Engineer: The target is a phosphohistidine phosphatase from unclassified Bacteroidota, possibly a single domain of it: MKKIILVRHAKAEDTITSSDKERSLVAKGKKQAQFVAEKLKKIITPDLIITSSAFRALETAIIFATEMDYPHSKIVLNEQLYYDYDKYFLVELISNYKNIDTVFIFGHNMPISEVAYDLAVGYKKSMQKSEALGIKFNVSDWNDVLKTNGEVFINQLPQ

The starting minibinder is: LSSRRRRENDREERKLMKLVKRFLRDSLNLDDDDDDDGDRSLSGEEVDELADDLEDLIKNYFEQKDRQRQQ

Modelled complex:
């Protein structure tokens, strides 16, 4: 059983003072990310956390890692998750890691919502900020994920 | 030109490090009632360990970027 948890970063400042990548979470966004992480802690454990290199995504990933007792030094930043990508890129990225079954991906709209749409049966909408969508695949190898339709087993909203 | 790009990565690394350290300080000040004074104040060892973990994560990321650009 392979599991992908897609997380759209939490609410960030709208004002760009130096660069878009440096925009940080607002207090409401931090609390919403904390709430979602607390709910997920009870039902799932990450084997791997990969995040966009944008600070707002990294902050969201740190909040989840802290709440879920995931070692912060093991968080992986990936620059491509800040830009455009598809399900083929995502599955190939994940497949480079050994002995993992459950992966958390922190990213941005629209790419994260498009991947959700393409991987999850019946999920036909854009992901909200701080939303966590868990998709499970009844396969034993990451290379087989794209041959199957994923089933939504987690859909945690920030409330 | 390649030395210029290395200097840019160094500046970006320092900026991200500052942002992460600010985030950690602000997270200690998040309102969770003031009842968790032990966890909120974190021991010097706990703060050092958390900061070291995040520094390693950032350093490894920029080292990987530098290697990719040299190829």
């Amino acid at each position: 059983m392979k599991k992908i948890i897609l997380v759209r970063h939490a609410k960030a400042e709208d004002t760009i003072t130096s660069s878009d990548k440096e925009r940080s979470l607002v207090a409401k966004g931090k609390k919403q990310a904390q709430f979602v992480a607390e709910k997920l802690k009870k039902i799932i454990t990450p084997d791997l956390i990969i995040t966009s290199s944008a600070f707002r995504a990294l902050e969201t990933a740190i909040i989840f890692a802290t709440e879920m007792d995931y070692p912060h030094s093991k968080i992986v930043l990936n620059e491509q998750l800040y830009y455009d990508y598809d399900k083929y890129f995502l599955v190939e990225l994940i497949s480079n890691y050994k002995n993992i079954d459950t992966v958390f991906i922190f990213g941005h709209n629209m790419p994260i919502s498009e991947v959700a749409y393409d991987l999850a049966v019946g999920y036909k909408k854009s992901m909200q900020k701080s939303e966590a969508l868990g998709i499970k695949f009844n396969v034993s190898d990451w290379n087989d994920v794209l041959k199957t339709n994923g089933e939504v087993f987690i859909n945690q909203l920030p409330q | 030109l390649s030395s210029r790009r290395r200097r840019e990565n160094d500046r970006e690394e320092r900026k991200l490090m500052k942002l992460v350290k600010r985030f950690l300080r602000d997270s200690l000040n998040l309102d969770d009632d003031d009842d968790d004074d032990g966890d909120r104040s974190l021991s010097g060892e706990e703060v050092d360990e958390l900061a070291d973990d995040l520094e390693d994560l950032i350093k490894n990321y920029f080292e990987q970027k530098d290697r990719q650009r040299q190829q």

Analyst: Every structure here, and every gain, loss or tie, is a computational estimate rather than a measurement.

Engineer: Say we put L54Q and K65H into the binder. Gain, loss, or no real change?

Analyst: A large predicted loss, with no reliable binding mode. In the binder's second helix, L54 lies against target I62 and H72, and K65 forms a salt bridge with target E79. Glutamine is polar and histidine mostly uncharged, so either could contribute.

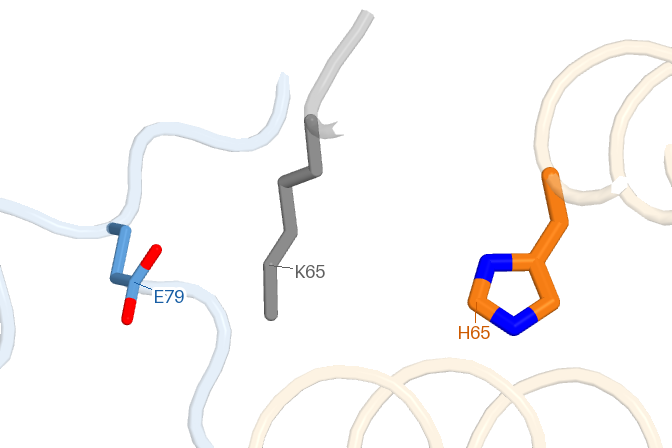
K65H near target E79, laid onto the earlier design's pose, with the old side chain gray, the new one orange and the target blue. The close-ups each come from a single predicted structure, whose polar contacts are dashed; the text counts only contacts that most of the models share.

Engineer: Does L24A help or hurt?

Analyst: It helps in the prediction and becomes the reference, the design to beat. Neither side chain at this first-helix position holds a target contact, so the effect is presumably indirect. Binder E12 gains a salt bridge to target K21, binder L19 trades target E22 for E59, and binder F23 loses target K30.

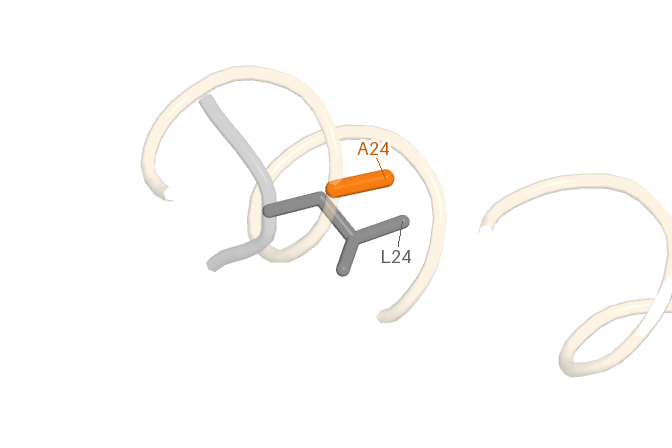
L24A, with no target residue close enough to draw.

Engineer: What is the net effect of adding L19V and L54I to the reference?

Analyst: A large computed loss, leaving no dependable pose. Binder L19, in the first helix, rests on target F55 and E59. Both replacements stay hydrophobic but branch next to the backbone, which may spoil the fit or the helices.

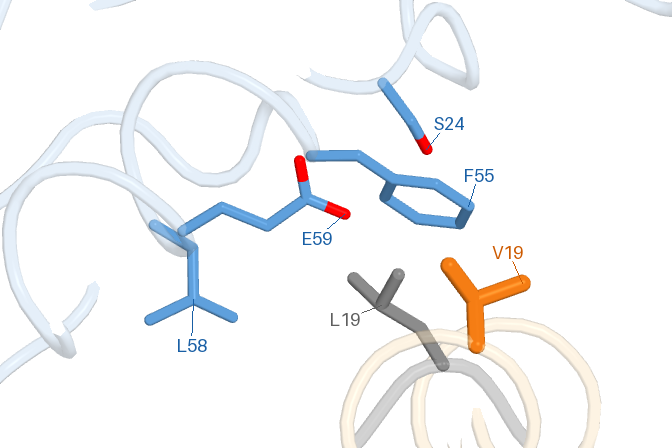
L19V beside target F55, L58 and E59.

Engineer: Can I order D26E with L57F without worrying about losing binding?

Analyst: No, predicted binding drops sharply and the pose becomes uncertain. Binder D26 has no stable contact, whereas L57, in the second helix, nestles against target S73, I75 and L77. Crowding by the ring is plausible, though not isolated.

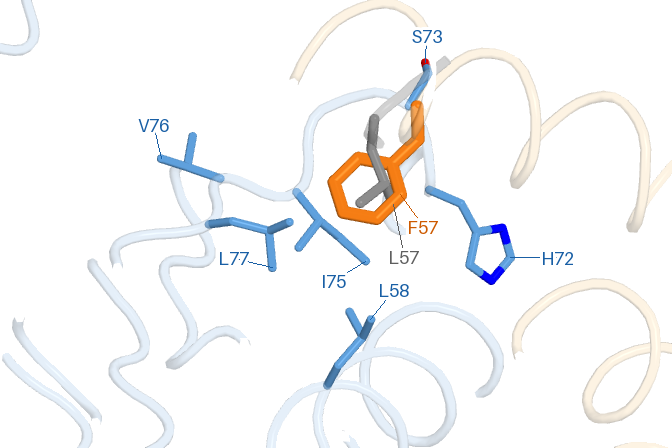
L57F beside target S73, I75 and L77.

Engineer: Suppose we introduce D53Y and K65Y. Gain, loss, or no change?

Analyst: A large predicted loss, without a trustworthy pose. Binder D53, in the second helix, touches target H72 and S73, where tyrosine may be too bulky. K65Y also removes the charge facing target E79.

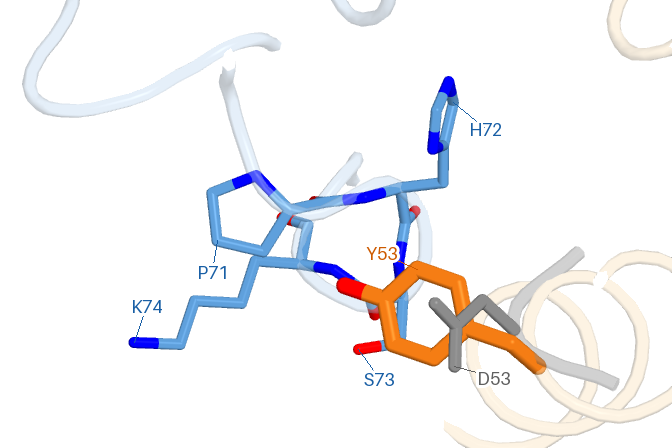
D53Y near target H72 and S73, laid onto the earlier design's pose.

Engineer: Do L19I and Y61V help or hurt?

Analyst: They hurt badly in the prediction, and no clear pose emerges. Binder Y61, in the second helix, covers target S53 and L77, which valine may be too short to reach. Isoleucine also changes the shape facing target F55, so the cause stays open.

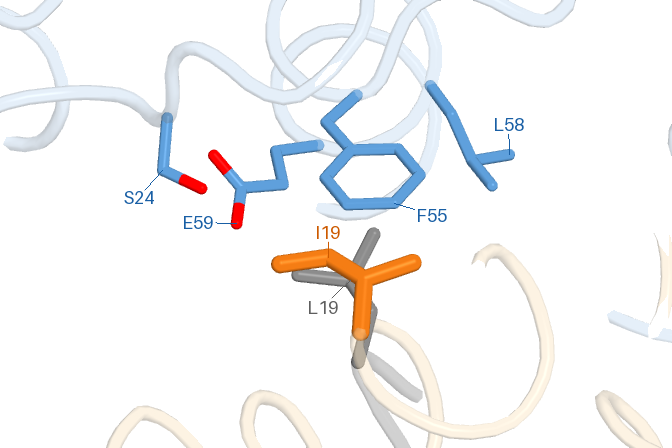
L19I beside target F55, L58 and E59.

Engineer: What is the net effect of D53E with Y61W?

Analyst: A net predicted loss. Binder E53 exchanges packing against target H72 and S73 for a hydrogen bond to H72. Binder W61 keeps tyrosine's partners and hydrogen-bonds to the backbone of target L77, while binder F23 regains target K30. These contacts don't readily explain the decline.

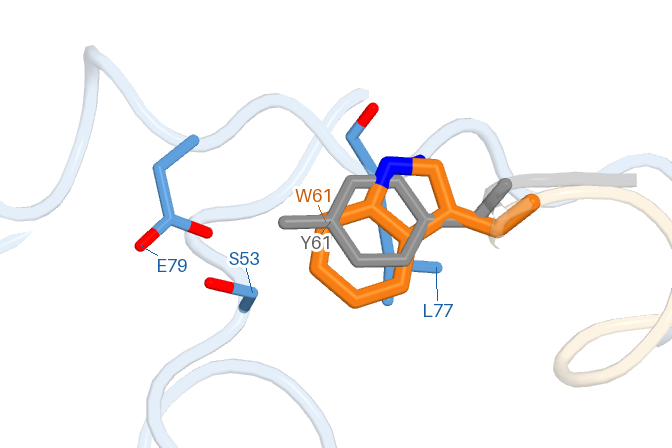
Y61W beside target S53, L77 and E79.

Engineer: Can I safely order L19F with R22Y?

Analyst: No, binding is expected to drop. Binder F19 keeps target F55 and E59 and adds L58, while R22Y, in the first helix, gives up a faint touch on target S24. Wider contact is no guarantee, and neither mutation can be singled out.

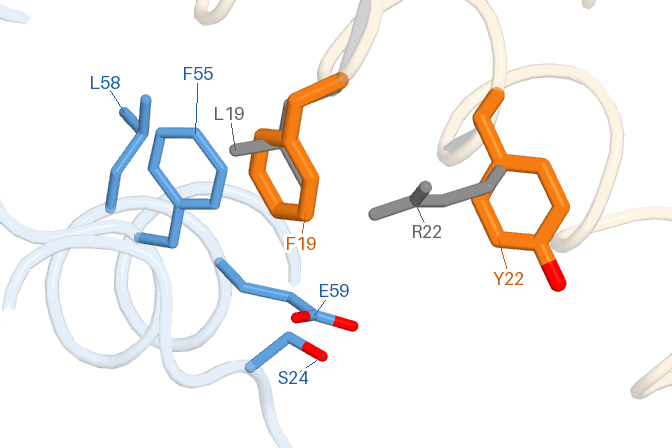
L19F and R22Y near target S24, F55, L58 and E59.

Engineer: Say we make L19H and D56E. Gain, loss, or no change?

Analyst: A predicted gain, and this becomes the reference. Binder H19 keeps leucine's partners and adds a hydrogen bond to target E59, so a polar ring seems to suit this partly aromatic, partly acidic patch. In the second helix, the longer E56 settles against target S73, which aspartate only grazes. Either could be responsible.

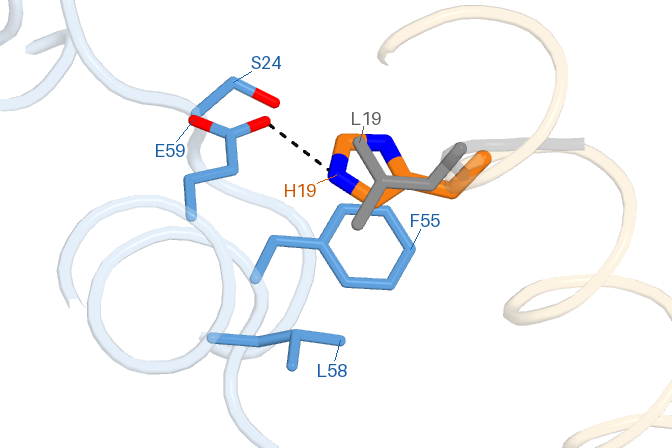
L19H beside target F55, L58 and E59.

Engineer: Do V20W and L54H help or hurt?

Analyst: They hurt greatly in the model, leaving no credible pose. Binder V20, in the first helix, just brushes target L58, and tryptophan may not fit there. Histidine also puts polarity where binder L54 meets the hydrophobic target I62.

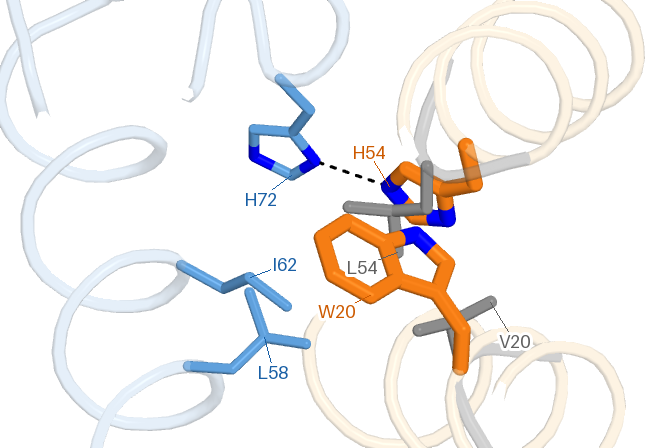
L54H and V20W near target L58, I62 and H72.

Engineer: What is the net effect of I58V with K65L?

Analyst: No net predicted effect, so the reference stays. Binder position 58, in the second helix, holds no target contact either way. K65L removes the salt bridge to target E79, suggesting that it is dispensable.

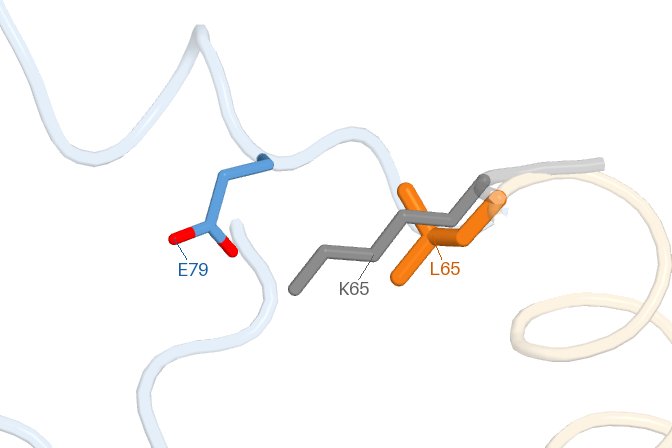
K65L near target E79.

Engineer: Can I order F23D without risking binding?

Analyst: No, predicted binding falls steeply, with no convincing pose. Binder F23, in the first helix, lies across target E59, I62 and I63. Aspartate probably fails by removing hydrophobic cover and placing a negative charge beside E59.

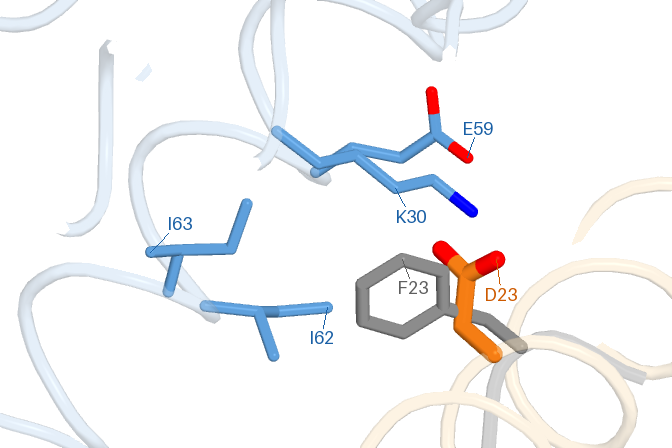
F23D beside target K30, E59, I62 and I63.

Engineer: Suppose we introduce Y61D. Gain, loss, or no change?

Analyst: A predicted loss. Binder D61 still touches target L77 but no longer S53. A small, charged side chain is probably a poor substitute for a ring against leucine.

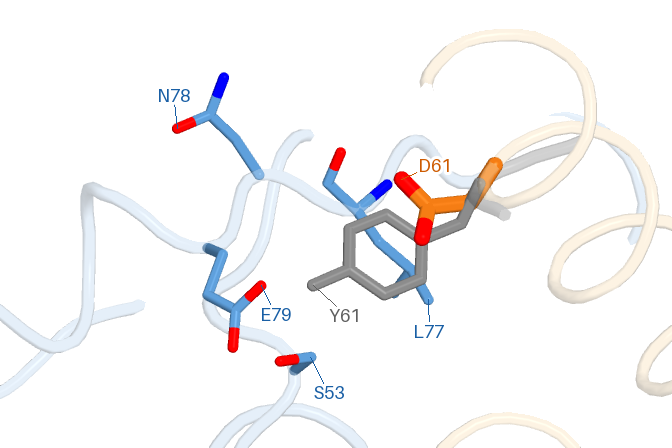
Y61D near target S53, L77 and E79.

Engineer: Do L30E and D53N help or hurt?

Analyst: Neither, by the prediction, so they aren't kept. In the binder's loop, L30E turns packing against target K30 into a salt bridge. Binder N53 keeps target S73 but loses H72. Both may be neutral, or they may cancel.

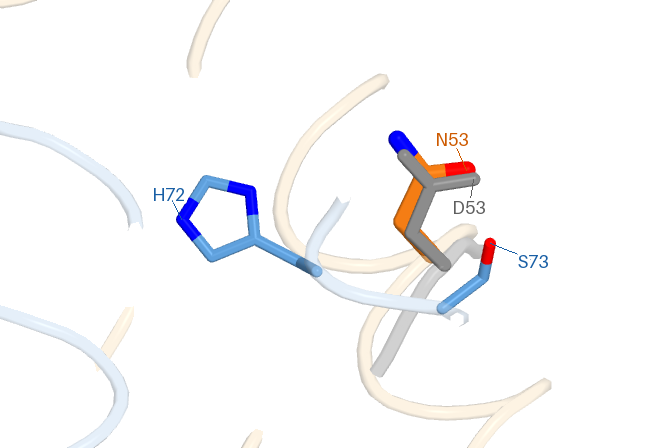
D53N beside target H72 and S73.

Engineer: What is the net effect of L28F with N29L?

Analyst: A net computed gain, giving a new reference. Binder L28, ending the first helix, has no lasting contact, but phenylalanine reaches target I62, I63 and T66. Loop position 29 stays unengaged. Binder F23 regains target K30, and binder S27 hydrogen-bonds to that lysine. Added hydrophobic cover is the likely reason, though F28 isn't tested alone.

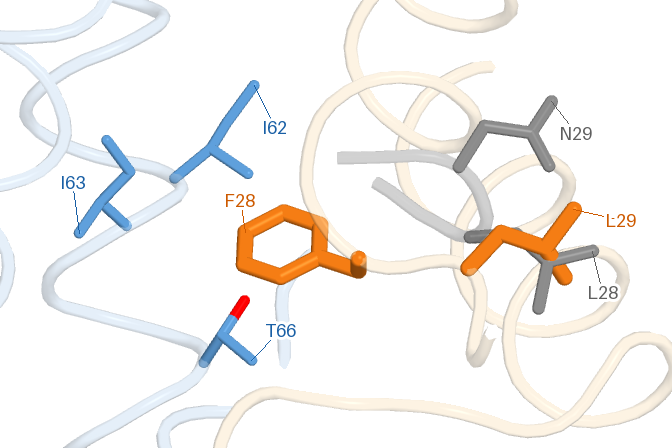
L28F and N29L near target I62, I63 and T66.

Engineer: Can I order D53H with L57W and keep binding?

Analyst: No, the prediction is far worse, with no settled pose. Both enlarge binder side chains around target S73. Like L57F, tryptophan may overfill leucine's place by target I75 and L77, but histidine could contribute too.

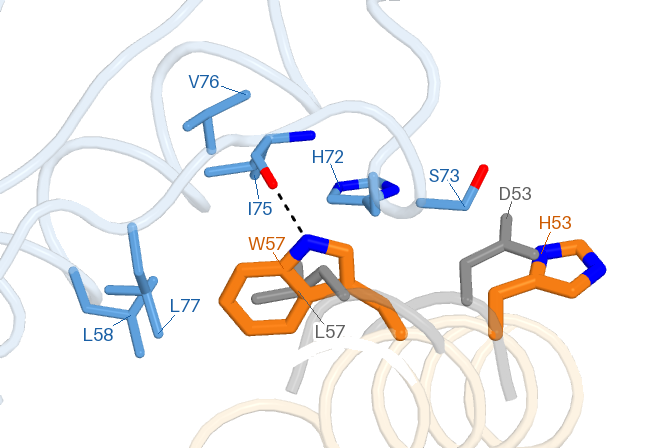
L57W and D53H near target H72, S73, I75 and L77.

Engineer: Say we make N60D. Gain, loss, or no change?

Analyst: No real predicted change, and the reference stands. Binder N60, in the second helix, only skims target S73, and aspartate loses that touch. The position seems peripheral.

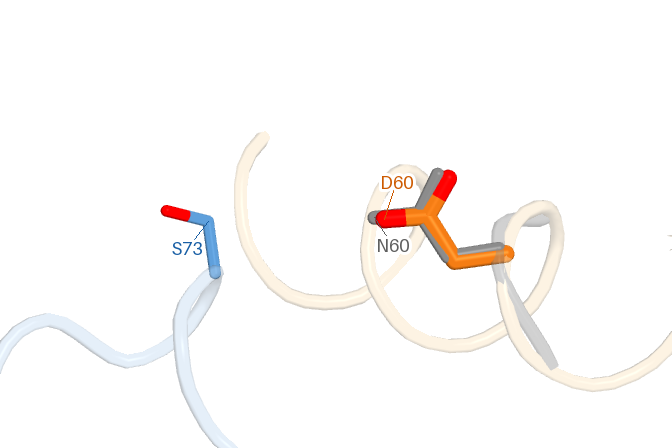
N60D near target S73.

Engineer: Do D53Y and L54E help or hurt?

Analyst: They hurt heavily in the prediction, and the pose is unreliable. Glutamate brings charge to the binder's contact with target I62, while tyrosine may crowd target H72 and S73. Each position also features in other large losses, always with a second mutation.

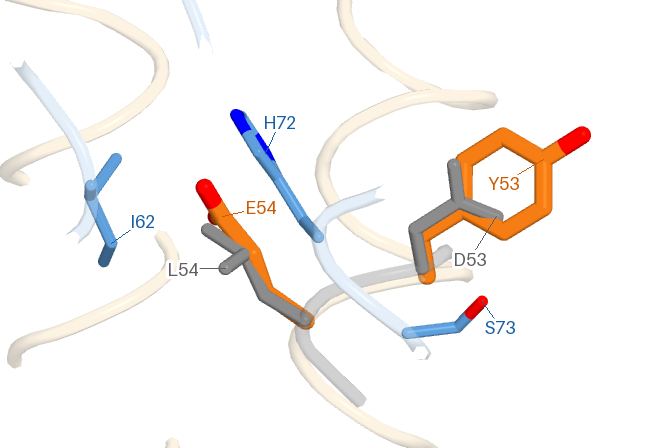
L54E and D53Y near target I62, H72 and S73.

Engineer: What is the net effect of S27T with D39I?

Analyst: A net predicted gain, and both are kept. Binder T27, in the first helix, retains the hydrogen bond to target K30 and adds packing, plausibly through its methyl group. In the loop, binder D39 scarcely meets target E67, whereas isoleucine lies against target Q34 and I63. Binder R40 loses target Q34, and binder Y61 loses target S53. The new nonpolar contacts may outweigh those losses.

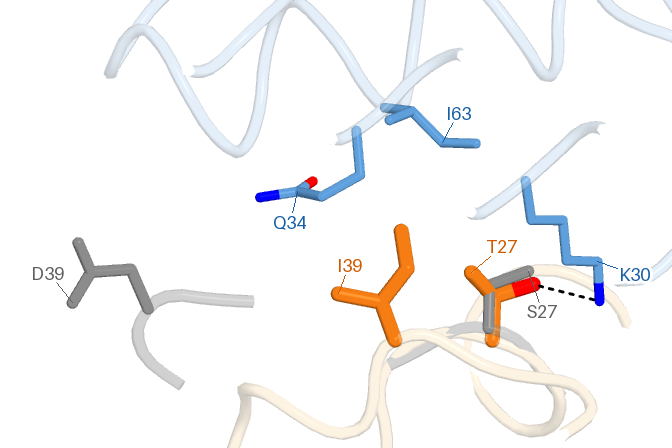
D39I and S27T near target K30, Q34 and I63, with the old binder laid onto the new pose.

Engineer: Which design is best overall?

Analyst: That last one, carrying L19H, L24A, S27T, L28F, N29L, D39I and D56E. It is predicted to bind far better than the start, with a confidently modelled interface: LSSRRRRENDREERKLMKHVKRFARDTFLLDDDDDDDGIRSLSGEEVDELADDLEELIKNYFEQKDRQRQQ

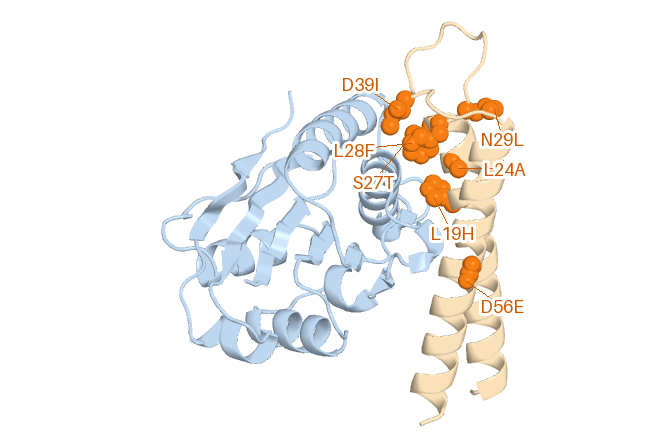
The final complex, with the target pale blue, the binder pale orange and side chains that differ from the start as orange spheres.

Engineer: What does this target want from a binder?

Analyst: The predictions favor hydrophobic cover over target I62 and I63, supplied by binder F23, F28, I39 and L54. They also favor leucine at binder 57 against target I75 and L77, and tyrosine at binder 61 against L77. Polar groups fit where they find partners: binder H19 with target E59, and binder T27 with target K30. Near target S73, modest polar side chains such as binder D53 and E56 are accommodated, while the salt bridge from binder K65 appears optional.

The clearest thing to avoid is aspartate at binder 23 or 61, since each lowers predicted binding alone. On evidence from paired mutations only, the predictions also disfavor replacing L54, putting rings at 53 or 57, and using valine, isoleucine or phenylalanine at 19.